Antibody Fv variants against a winged helix-turn-helix transcriptional regulator

The binder, an antibody Fv, covered a largely helical surface of a winged helix-turn-helix transcriptional regulator, together with adjoining strand and loop residues. This surface mixed basic and aromatic side chains with hydrophobic patches and some acidic groups.

Target sequence: MKGSSVLTNKIESEIELLQRHVQMLKAIMDNEPIGIIRLSELLDHPQHKVRYSMRILEQEGLIKPSPEGAVTTDKLKAFMEQLKVILDDLEKTVKELRTQLAKSDND

Starting heavy and light chains: VH: EVQLVQSGAEVKKPGSSVKVSCKASGYTFTSYNMHWVRQAPGQGLEWIGEIFPEEDLANYNQKFKDRATLTVDKSTSTAYMELSSLRSEDTAVYYCARDSYDIDSGTYDTIWGQGTLVTVSS VL: DIQMTQSPSSVSASVGDRVTITCKASQGINNELAWYQQKPGKSPKLLIYAEGKRASGVPSRFSDSGSGTDFTLTISSLQPEDFATYFCQQQMLFTFTFGGGTKVEIK

Structure prediction before any mutation:
């Protein structure tokens, strides 16, 4: 963890969590139907972290249970498109912040 | 040594609530889920729910969702299970149980509290 | 919710006998089933986590088999310390469900 400041720690934590959820979602996309134990082995993640991510993905309607394990839903395509837009916007914001810091240094 | 130590037995009247504590020691509390399971006298096991201590998020058996509340206090490494609107059929031994998979050893272990008898009678 | 039906509810056997306990899920659970042993007055003890993975210290006479909806715990040669009630538990679909239990008694 690079920052130890209250100002930045929450952002870093939320980005890491998003990365884990996206990793989980893509693993389910590639291997569905799939359960917690196999996902845990595939991703080398503790089962409780897998369960947490799967619960969040189910709450968002992105996966659902089936007799053979978790499967993705028809909401997945729209979610991935929205996520790409959000990530593009975040990239722009990060670039603007870096520019602001450089202007302070150059004055 | 990993230990889960639960609060003592309780006698409750119908309609009241009970809150059972489970104090963890010997491991990193936020790295493992805590499950709650009950067993009525002479009966099988019934899963109540689990809590993710790091995220402070509970996942419940649908049967208990309206009456059970799982919480944690990270500062004391203690999990709590509260059950409201008690009925005589809620008489049971209540257990806390940590996830079986030990992250450090890569093995599967049984880590359960000693149980808390909750008796509901008039 | 997934229902777990365990049979028989009890079995009488002699030391050295092969004992078989069956657990049936109301829908497929993708081999994500655990087995527990409980002795009177004690908390349950994990025997088999899933897919034949025995917990630490569990003797090799305990094994499981099955897939989909039908699962079996086998004790290949019953020992005096194996008197207990045995439970299956499904772990696949974001909640956990136990079977009703099978009590193993000596003749």
């Amino acid at each position: 963890m690079k920052g130890s400041s209250v100002l930045t720690n929450k952002i870093e934590s939320e980005i890491e969590l998003l990365q884990r959820h996206v990793q989980m979602l893509k693993a389910i996309m590639d291997n569905e139907p799939i359960g917690i134990i196999r996902l845990s082995e595939l991703l080398d993640h503790p089962q409780h972290k897998v369960r947490y991510s799967m619960r969040i993905l189910e709450q968002e309607g992105l996966i659902k249970p089936s007799p053979e394990g978790a499967v993705t839903t028809d909401k997945l395509k729209a979610f991935m498109e929205q996520l790409k837009v959000i990530l593009d916007d975040l990239e722009k914001t990060v670039k603007e912040l870096r520019t602001q810091l450089a202007k302070s240094d150059n004055d | 040594e990993v230990q889960l130590v639960q609060s003592g037995a309780e006698v409750k009247k119908p309609g009241s609530s009970v809150k059972v504590s489970c104090k963890a020691s010997g491991y990193t509390f936020t790295s493992y889920n805590m499950h709650w399971v009950r067993q009525a006298p002479g009966q099988g096991l019934e899963w109540i729910g689990e809590i993710f201590p790091e995220e402070d998020l509970a996942n419940y058996n649908q049967k208990f969702k309206d009456r059970a509340t799982l919480t944690v206090d990270k500062s004391t490494s203690t999990a709590y299970m509260e059950l409201s609107s008690l009925r005589s059929e809620d008489t049971a031994v209540y257990y806390c149980a940590r996830d079986s998979y030990d992250i450090d050893s890569g093995t599967y272990d049984t880590i359960w509290g000693q149980g808390t008898l909750v008796t509901v009678s008039s | 919710d997934i229902q777990m039906t365990q049979s028989p509810s009890s079995v009488s056997a002699s030391v050295g006998d092969r004992v078989t306990i069956t657990c049936k899920a109301s829908q497929g659970i993708n081999n994500e089933l655990a087995w527990y042993q409980q002795k009177p007055g004690k908390s349950p003890k994990l025997l088999i986590y899933a897919e034949g993975k025995r917990a630490s210290g569990v003797p090799s006479r305990f094994s499981d088999s099955g897939s989909g909806t039908d699962f079996t715990l086998t004790i290949s040669s019953l020992q005096p310390e194996d008197f207990a009630t045995y439970f299956c538990q499904q772990q696949m679909l974001f909640t956990f469900t136990f079977g009703g239990g099978t009590k193993v008694e000596i003749k």

All structures and outcomes came from computational prediction, and none was confirmed by experiment. Numbering ran sequentially along each chain, without an antibody scheme, and binder residues are labelled heavy or light.

At the start, heavy CDR-H1 and CDR-H2 faced target His48, Lys49, Arg51 and Tyr52, while the light chain extended from target Ile37 to the region around target Pro67. Each variant was made from the best design so far, called the template, and compared with it.

The first variant combined heavy Y32G with light Q91F, and the modelled interface improved. Light Gln91 had only grazed target Ile36, Ile37 and Arg51, whereas phenylalanine settled against Ile37, a suitable nonpolar partner. Heavy position 32 stayed at the fringe of target His48, and light Tyr49 lost its contacts with target Ile37 and Gln47. The new packing may have helped, but neither mutation was tested alone. Both entered the template.

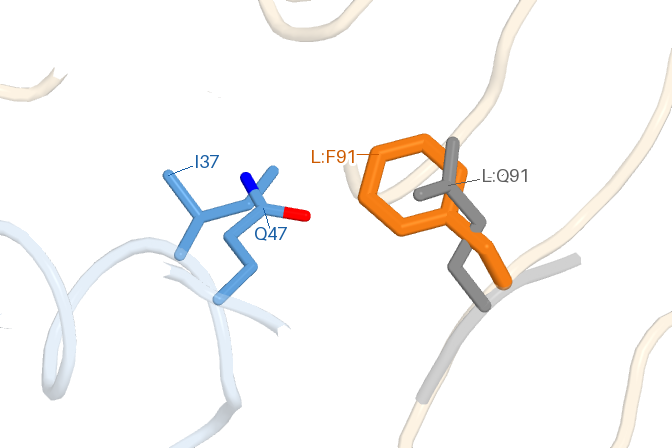
Light Q91F near target Ile37 and Gln47, with the old side chain gray, the new one orange and target residues blue. The close-ups each come from a single predicted structure, whose polar contacts are dashed; the text goes by what most predictions agree on, which may be fewer bonds.

Heavy F52R was predicted to impair binding severely. The phenylalanine in CDR-H2 had rested against target Arg51 and Tyr52, and the arginine could not be placed reliably. Losing an aromatic surface while bringing positive charge toward a basic patch was a plausible cause. The template was unchanged.

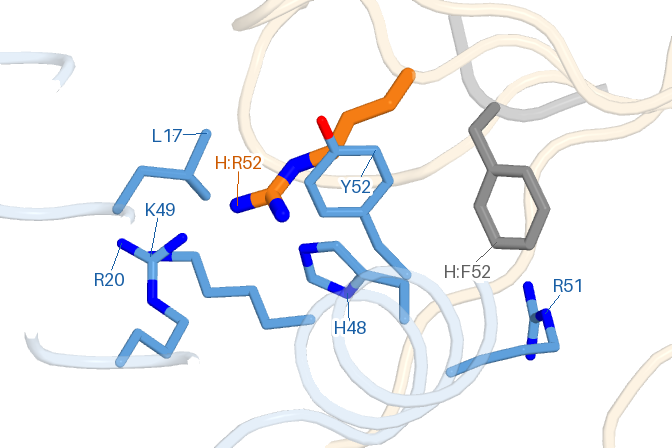
Heavy F52R with target His48, Lys49, Arg51 and Tyr52.

Heavy L57Y was computed to be favorable. Leucine at this CDR-H2 position had contacted only target Tyr52. Tyrosine kept that contact, extended to target Arg55 and Ile56, and hydrogen-bonded to target Arg55 and Gln59. Its ring and hydroxyl appeared to suit a helical face offering both nonpolar surface and polar partners. The mutation was carried forward.

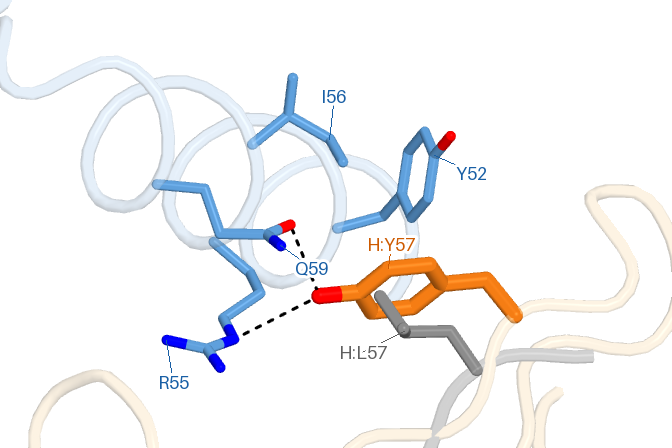
Heavy L57Y with target Tyr52, Arg55, Ile56 and Gln59.

With heavy E50D and heavy F52P together, the modelled interface deteriorated. Heavy Glu50 had formed a salt bridge with target Arg51, but the shorter aspartate paired with target Arg55. Proline only brushed target His48, where phenylalanine had covered His48, Arg51 and Tyr52. Other heavy-chain contacts with target His48, Lys49 and Arg55 disappeared, and new light-chain contacts apparently did not compensate. The effects of the two mutations could not be separated, and both were dropped.

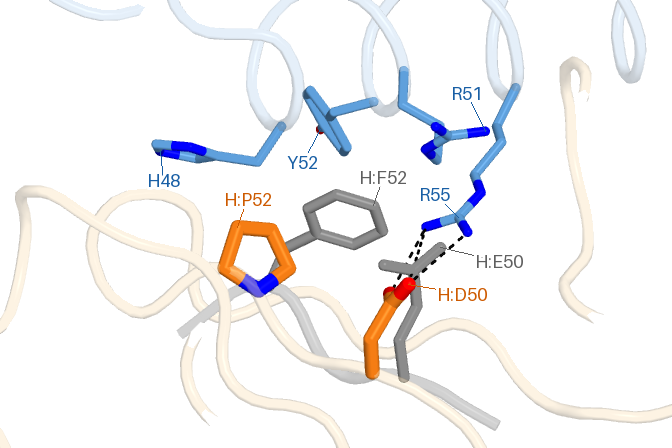
Heavy F52P and E50D with target His48, Arg51, Tyr52 and Arg55.

Light F96Y left predicted binding about the same. Either ring at this CDR-L3 position lay against target Arg51, and the added hydroxyl found no hydrogen-bond partner on the target. The backbone of light Phe94 gained a hydrogen bond to that arginine without evident benefit. Phenylalanine was retained.

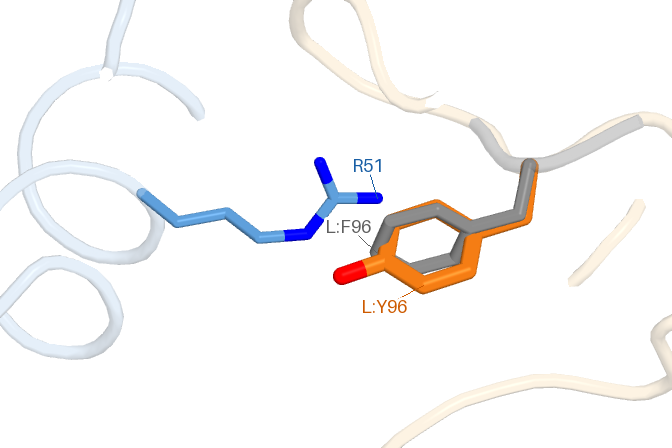
Light F96Y beside target Arg51.

The CDR-L1 pair light Q27Y and light G28Y was expected to reduce affinity. Light Gln27 had skimmed target Ser66 and Pro67, and its replacement made no lasting contact. Light Tyr28 leaned on target Pro67, which glycine had scarcely reached, and further contacts appeared elsewhere. These changes did not explain the decline. Neither mutation was kept.

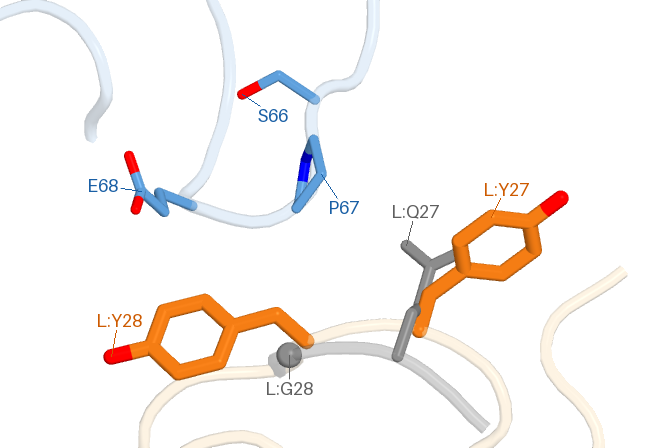
Light G28Y and Q27Y with target Ser66, Pro67 and Glu68.

Light L93Q was computed to be roughly neutral. The CDR-L3 leucine had touched target Met54, Pro65 and Ala70, while glutamine kept only Pro65. That a polar residue did as well suggested that the wider hydrophobic contact contributed little. The template kept leucine.

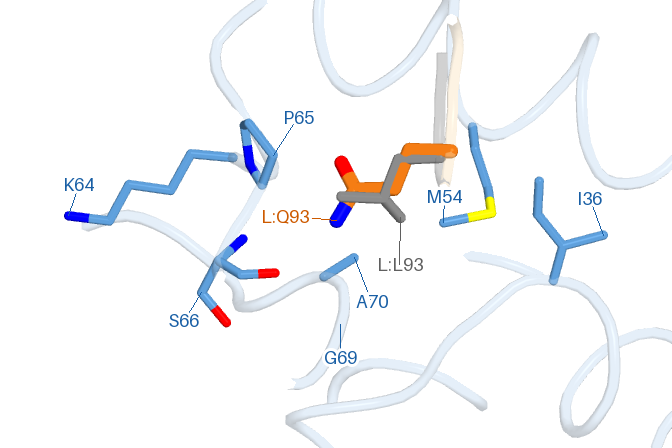
Light L93Q with target Met54, Pro65 and Ala70.

Heavy Y57T made the Fv less likely to bind, by the model. Threonine still met target Tyr52 but gave up the packing against target Arg55 and Ile56 and the hydrogen bonds to target Arg55 and Gln59. Like the original leucine, it seemed unable to span this stretch of helix, despite carrying a hydroxyl. Tyrosine stayed.

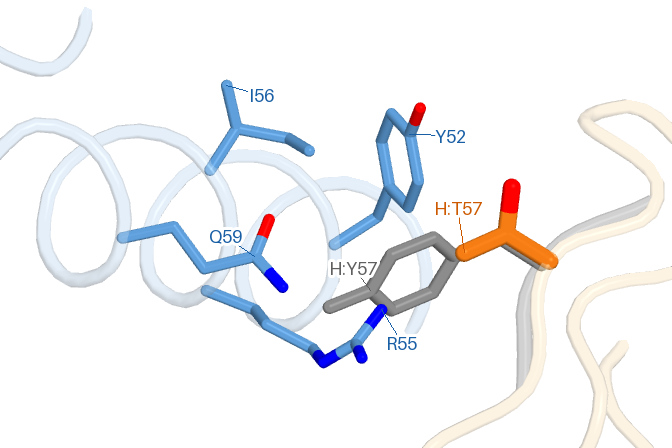
Heavy Y57T with target Tyr52, Arg55, Ile56 and Gln59.

Heavy N33Y was computed to be strongly unfavorable. Asparagine in CDR-H1 had sat against target His48, and no dependable placement emerged for tyrosine. The site may have lacked room for a large ring, although the uncertain structure could not establish a clash. The variant was set aside.

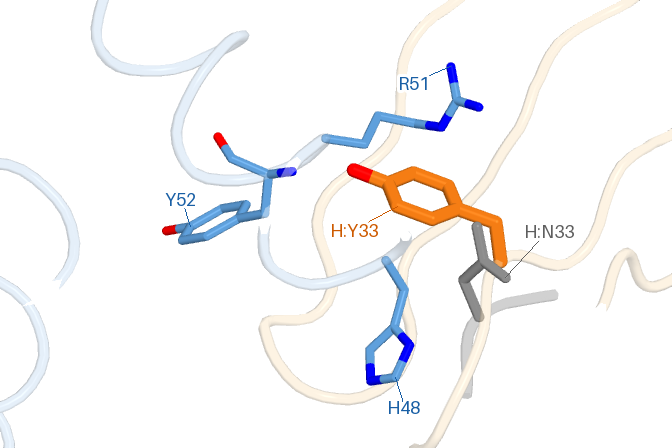
Heavy N33Y with target His48, Arg51 and Tyr52.

Heavy N59W was expected to enhance affinity. The CDR-H2 asparagine had contacted target Arg55 and hydrogen-bonded to it. Tryptophan gave up that bond but lay against both target Arg51 and Arg55, while heavy Glu55 lost a salt bridge to target Arg20. An indole offers a broad, electron-rich face to arginine side chains, which probably outweighed the lost polar contacts. This variant became the template.

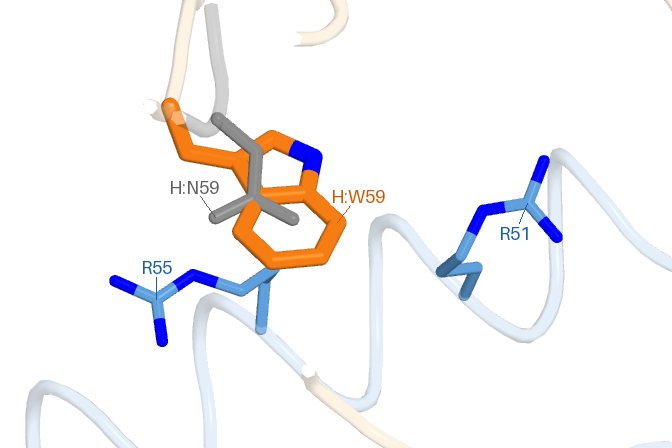
Heavy N59W with target Arg51 and Arg55.

Light E32Y was predicted to impair binding. The CDR-L1 glutamate had hydrogen-bonded to the backbone of target Ile36 and Ile37. Tyrosine bonded instead to the backbone of target Gly35 and rested on Gly35 and Ile37. A carboxylate suits the exposed backbone amides at the start of a helix, and a phenol was presumably a poorer match, even with polar contacts gained elsewhere. Glutamate was retained.

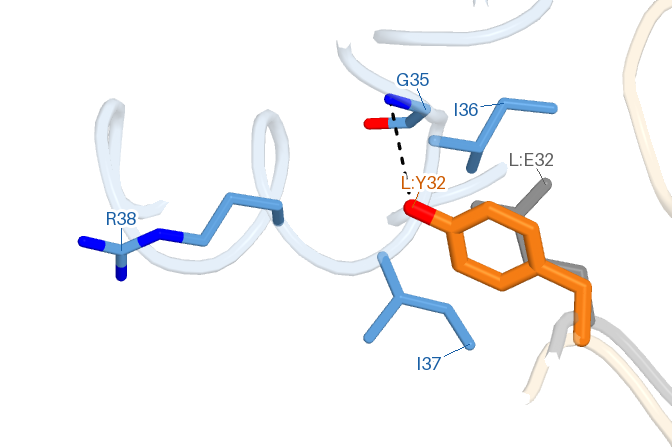
Light E32Y with target Gly35, Ile36, Ile37 and Arg38.

Light F96Y, now on the template carrying heavy Trp59, left the modelled interface about as favorable as before. This time tyrosine hydrogen-bonded to target Arg51 as well as lying against it. Heavy Phe52 gained contact with the same arginine, and light Leu93 lost target Gly69. The new bond may only have repaid the cost of removing water from the hydroxyl. The mutation was not adopted.

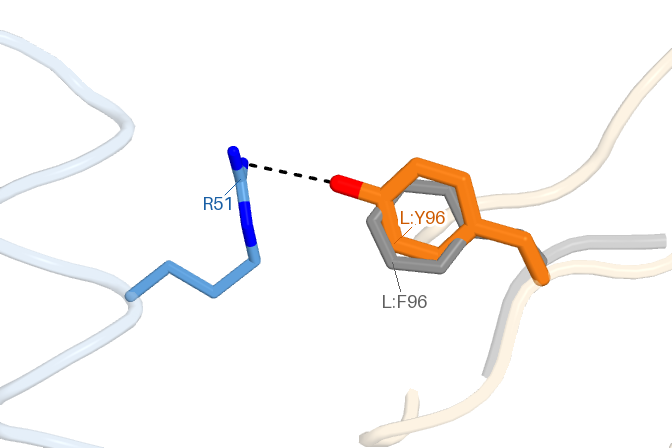
Light F96Y beside target Arg51.

Heavy W59Q combined with light N31W was computed to be unfavorable. Glutamine made only glancing contact with target Arg51 and Arg55, which tryptophan had covered. In CDR-L1, light Asn31 had been marginally in touch with target Ile37, and the new tryptophan found no stable partner. Uncovering the arginines was a likely cause, consistent with the earlier result at heavy position 59, though the light mutation could have contributed. Both were discarded.

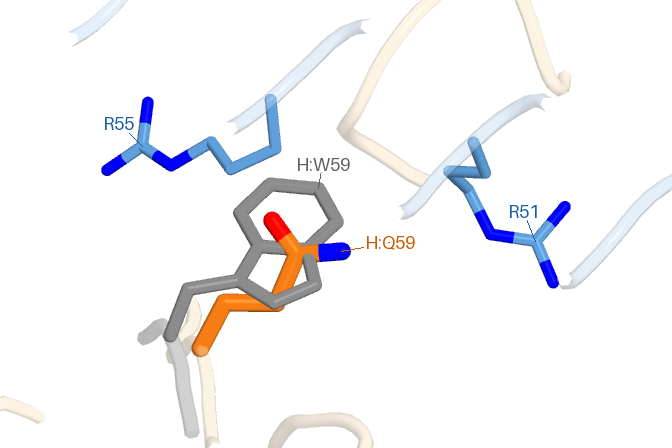
Heavy W59Q with target Arg51 and Arg55.

With heavy D99F, the modelled interface deteriorated sharply. The CDR-H3 aspartate had formed a salt bridge with target Arg51, whereas phenylalanine held no consistent target contact. Heavy Phe52 gained contact with the arginine, but this apparently could not substitute for a nearby negative charge. Aspartate remained in the template.

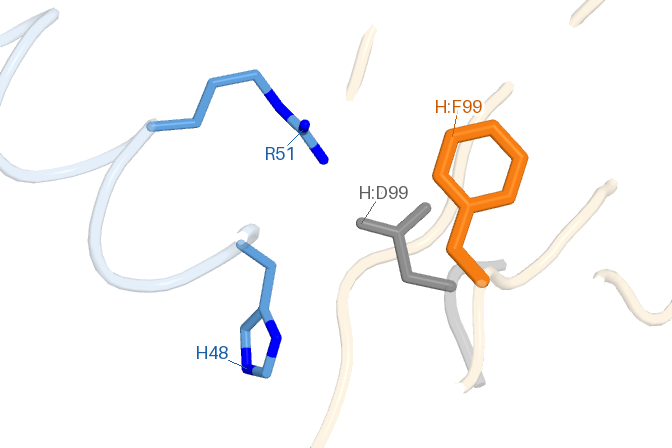
Heavy D99F with target His48 and Arg51.

Light Q27M made no appreciable difference to expected affinity. Methionine settled on target Pro67, which glutamine had only skirted. Heavy Glu55 regained its salt bridge to target Arg20, while packing was lost between heavy Tyr57 and target Gln59 and between light Phe94 and target Pro65. The gains and losses may have cancelled, and glutamine was kept.

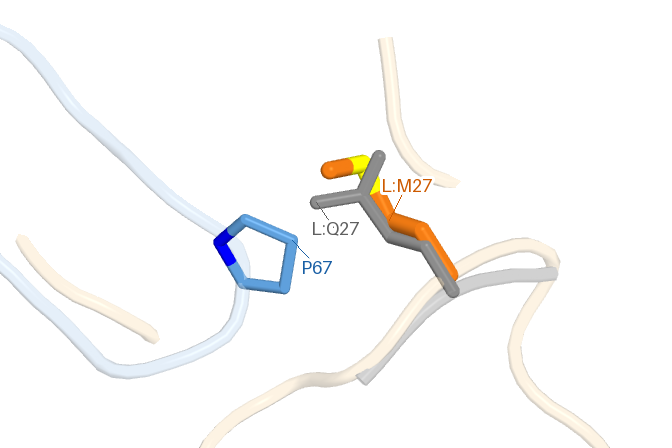
Light Q27M beside target Pro67.

Heavy N33I together with light L93F made the Fv much less likely to bind, by the model. Isoleucine kept asparagine's contact with target His48 and added Arg51. Phenylalanine retained target Pro65 but lost leucine's contacts with Met54, Gly69 and Ala70. Although some contacts formed elsewhere, heavy Phe52 left target His48, heavy Glu55 lost its salt bridge to target Lys49, and heavy Tyr57 lost its hydrogen bond to target Arg55. This suggested a wider disturbance that either mutation could have caused. Neither was carried forward.

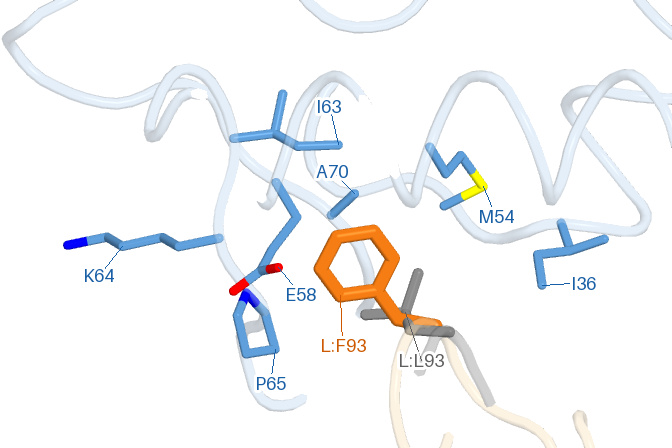
Light L93F with target Met54, Pro65 and Ala70.

Heavy E55V was predicted to leave binding essentially unchanged. The CDR-H2 glutamate had paired with target Lys49 and touched target Tyr52. Valine kept Tyr52 and added target Leu17, while heavy Glu54 also lost its salt bridge to target Lys49 and heavy Tyr57 loosened its hold on target Arg55 and Gln59. Hydrophobic contact may have offset these losses, or the salt bridges may have been worth little. The template stood.

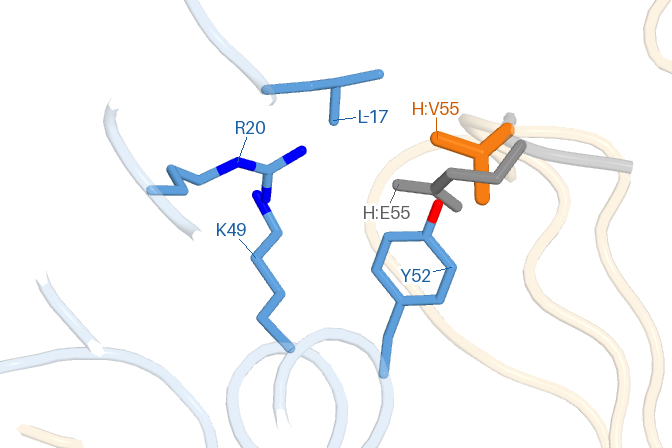
Heavy E55V with target Leu17, Arg20, Lys49 and Tyr52.

The best design overall carried heavy Y32G, L57Y and N59W with light Q91F. It was computed to be far more favorable than the start, and its interface was predicted with moderate confidence.

Final heavy and light chains: VH: EVQLVQSGAEVKKPGSSVKVSCKASGYTFTSGNMHWVRQAPGQGLEWIGEIFPEEDYAWYNQKFKDRATLTVDKSTSTAYMELSSLRSEDTAVYYCARDSYDIDSGTYDTIWGQGTLVTVSS VL: DIQMTQSPSSVSASVGDRVTITCKASQGINNELAWYQQKPGKSPKLLIYAEGKRASGVPSRFSDSGSGTDFTLTISSLQPEDFATYFCQQFMLFTFTFGGGTKVEIK

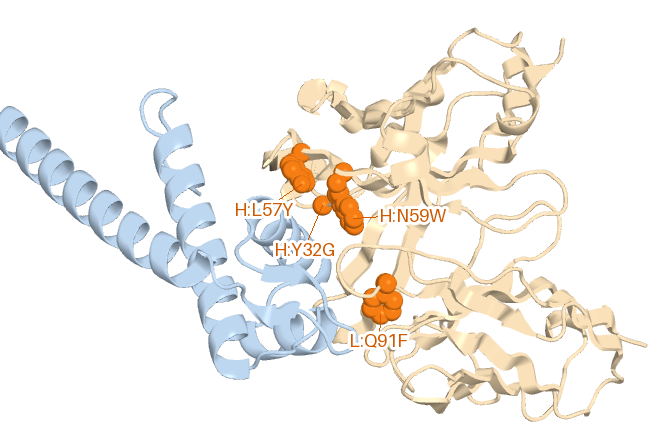
The whole final complex, with the target pale blue, the binder pale orange and side chains that differ from the start as orange spheres.

The predictions favored a binder that met the target helix from His48 to Gln59 with aromatic and acidic side chains. Tyrosine suited heavy position 57, reaching from target Tyr52 to Gln59, and tryptophan suited heavy position 59, covering target Arg51 and Arg55. Heavy Phe52 was preferred beside target His48 and Tyr52. Target Arg51 was paired with heavy Asp99 and heavy Glu50, although only the aspartate was tested alone. Beside target His48, the compact, polar heavy Asn33 remained the safest choice.

On the light chain, the predictions favored Glu32 against the backbone of target Ile36 and Ile37. Light Phe91 added nonpolar contact there, with any credit shared with heavy Gly32. There was more freedom at light position 96, which accepted phenylalanine or tyrosine, at light position 93, which tolerated glutamine, and at light position 27, which tolerated methionine. Heavy position 55 likewise accepted valine.

By the model, the changes to avoid were arginine at heavy position 52, a large ring at heavy position 33, smaller side chains at heavy positions 57 and 59, aromatic replacements for heavy Asp99 or light Glu32, and paired tyrosines at light positions 27 and 28. An added contact alone was no assurance of better predicted binding.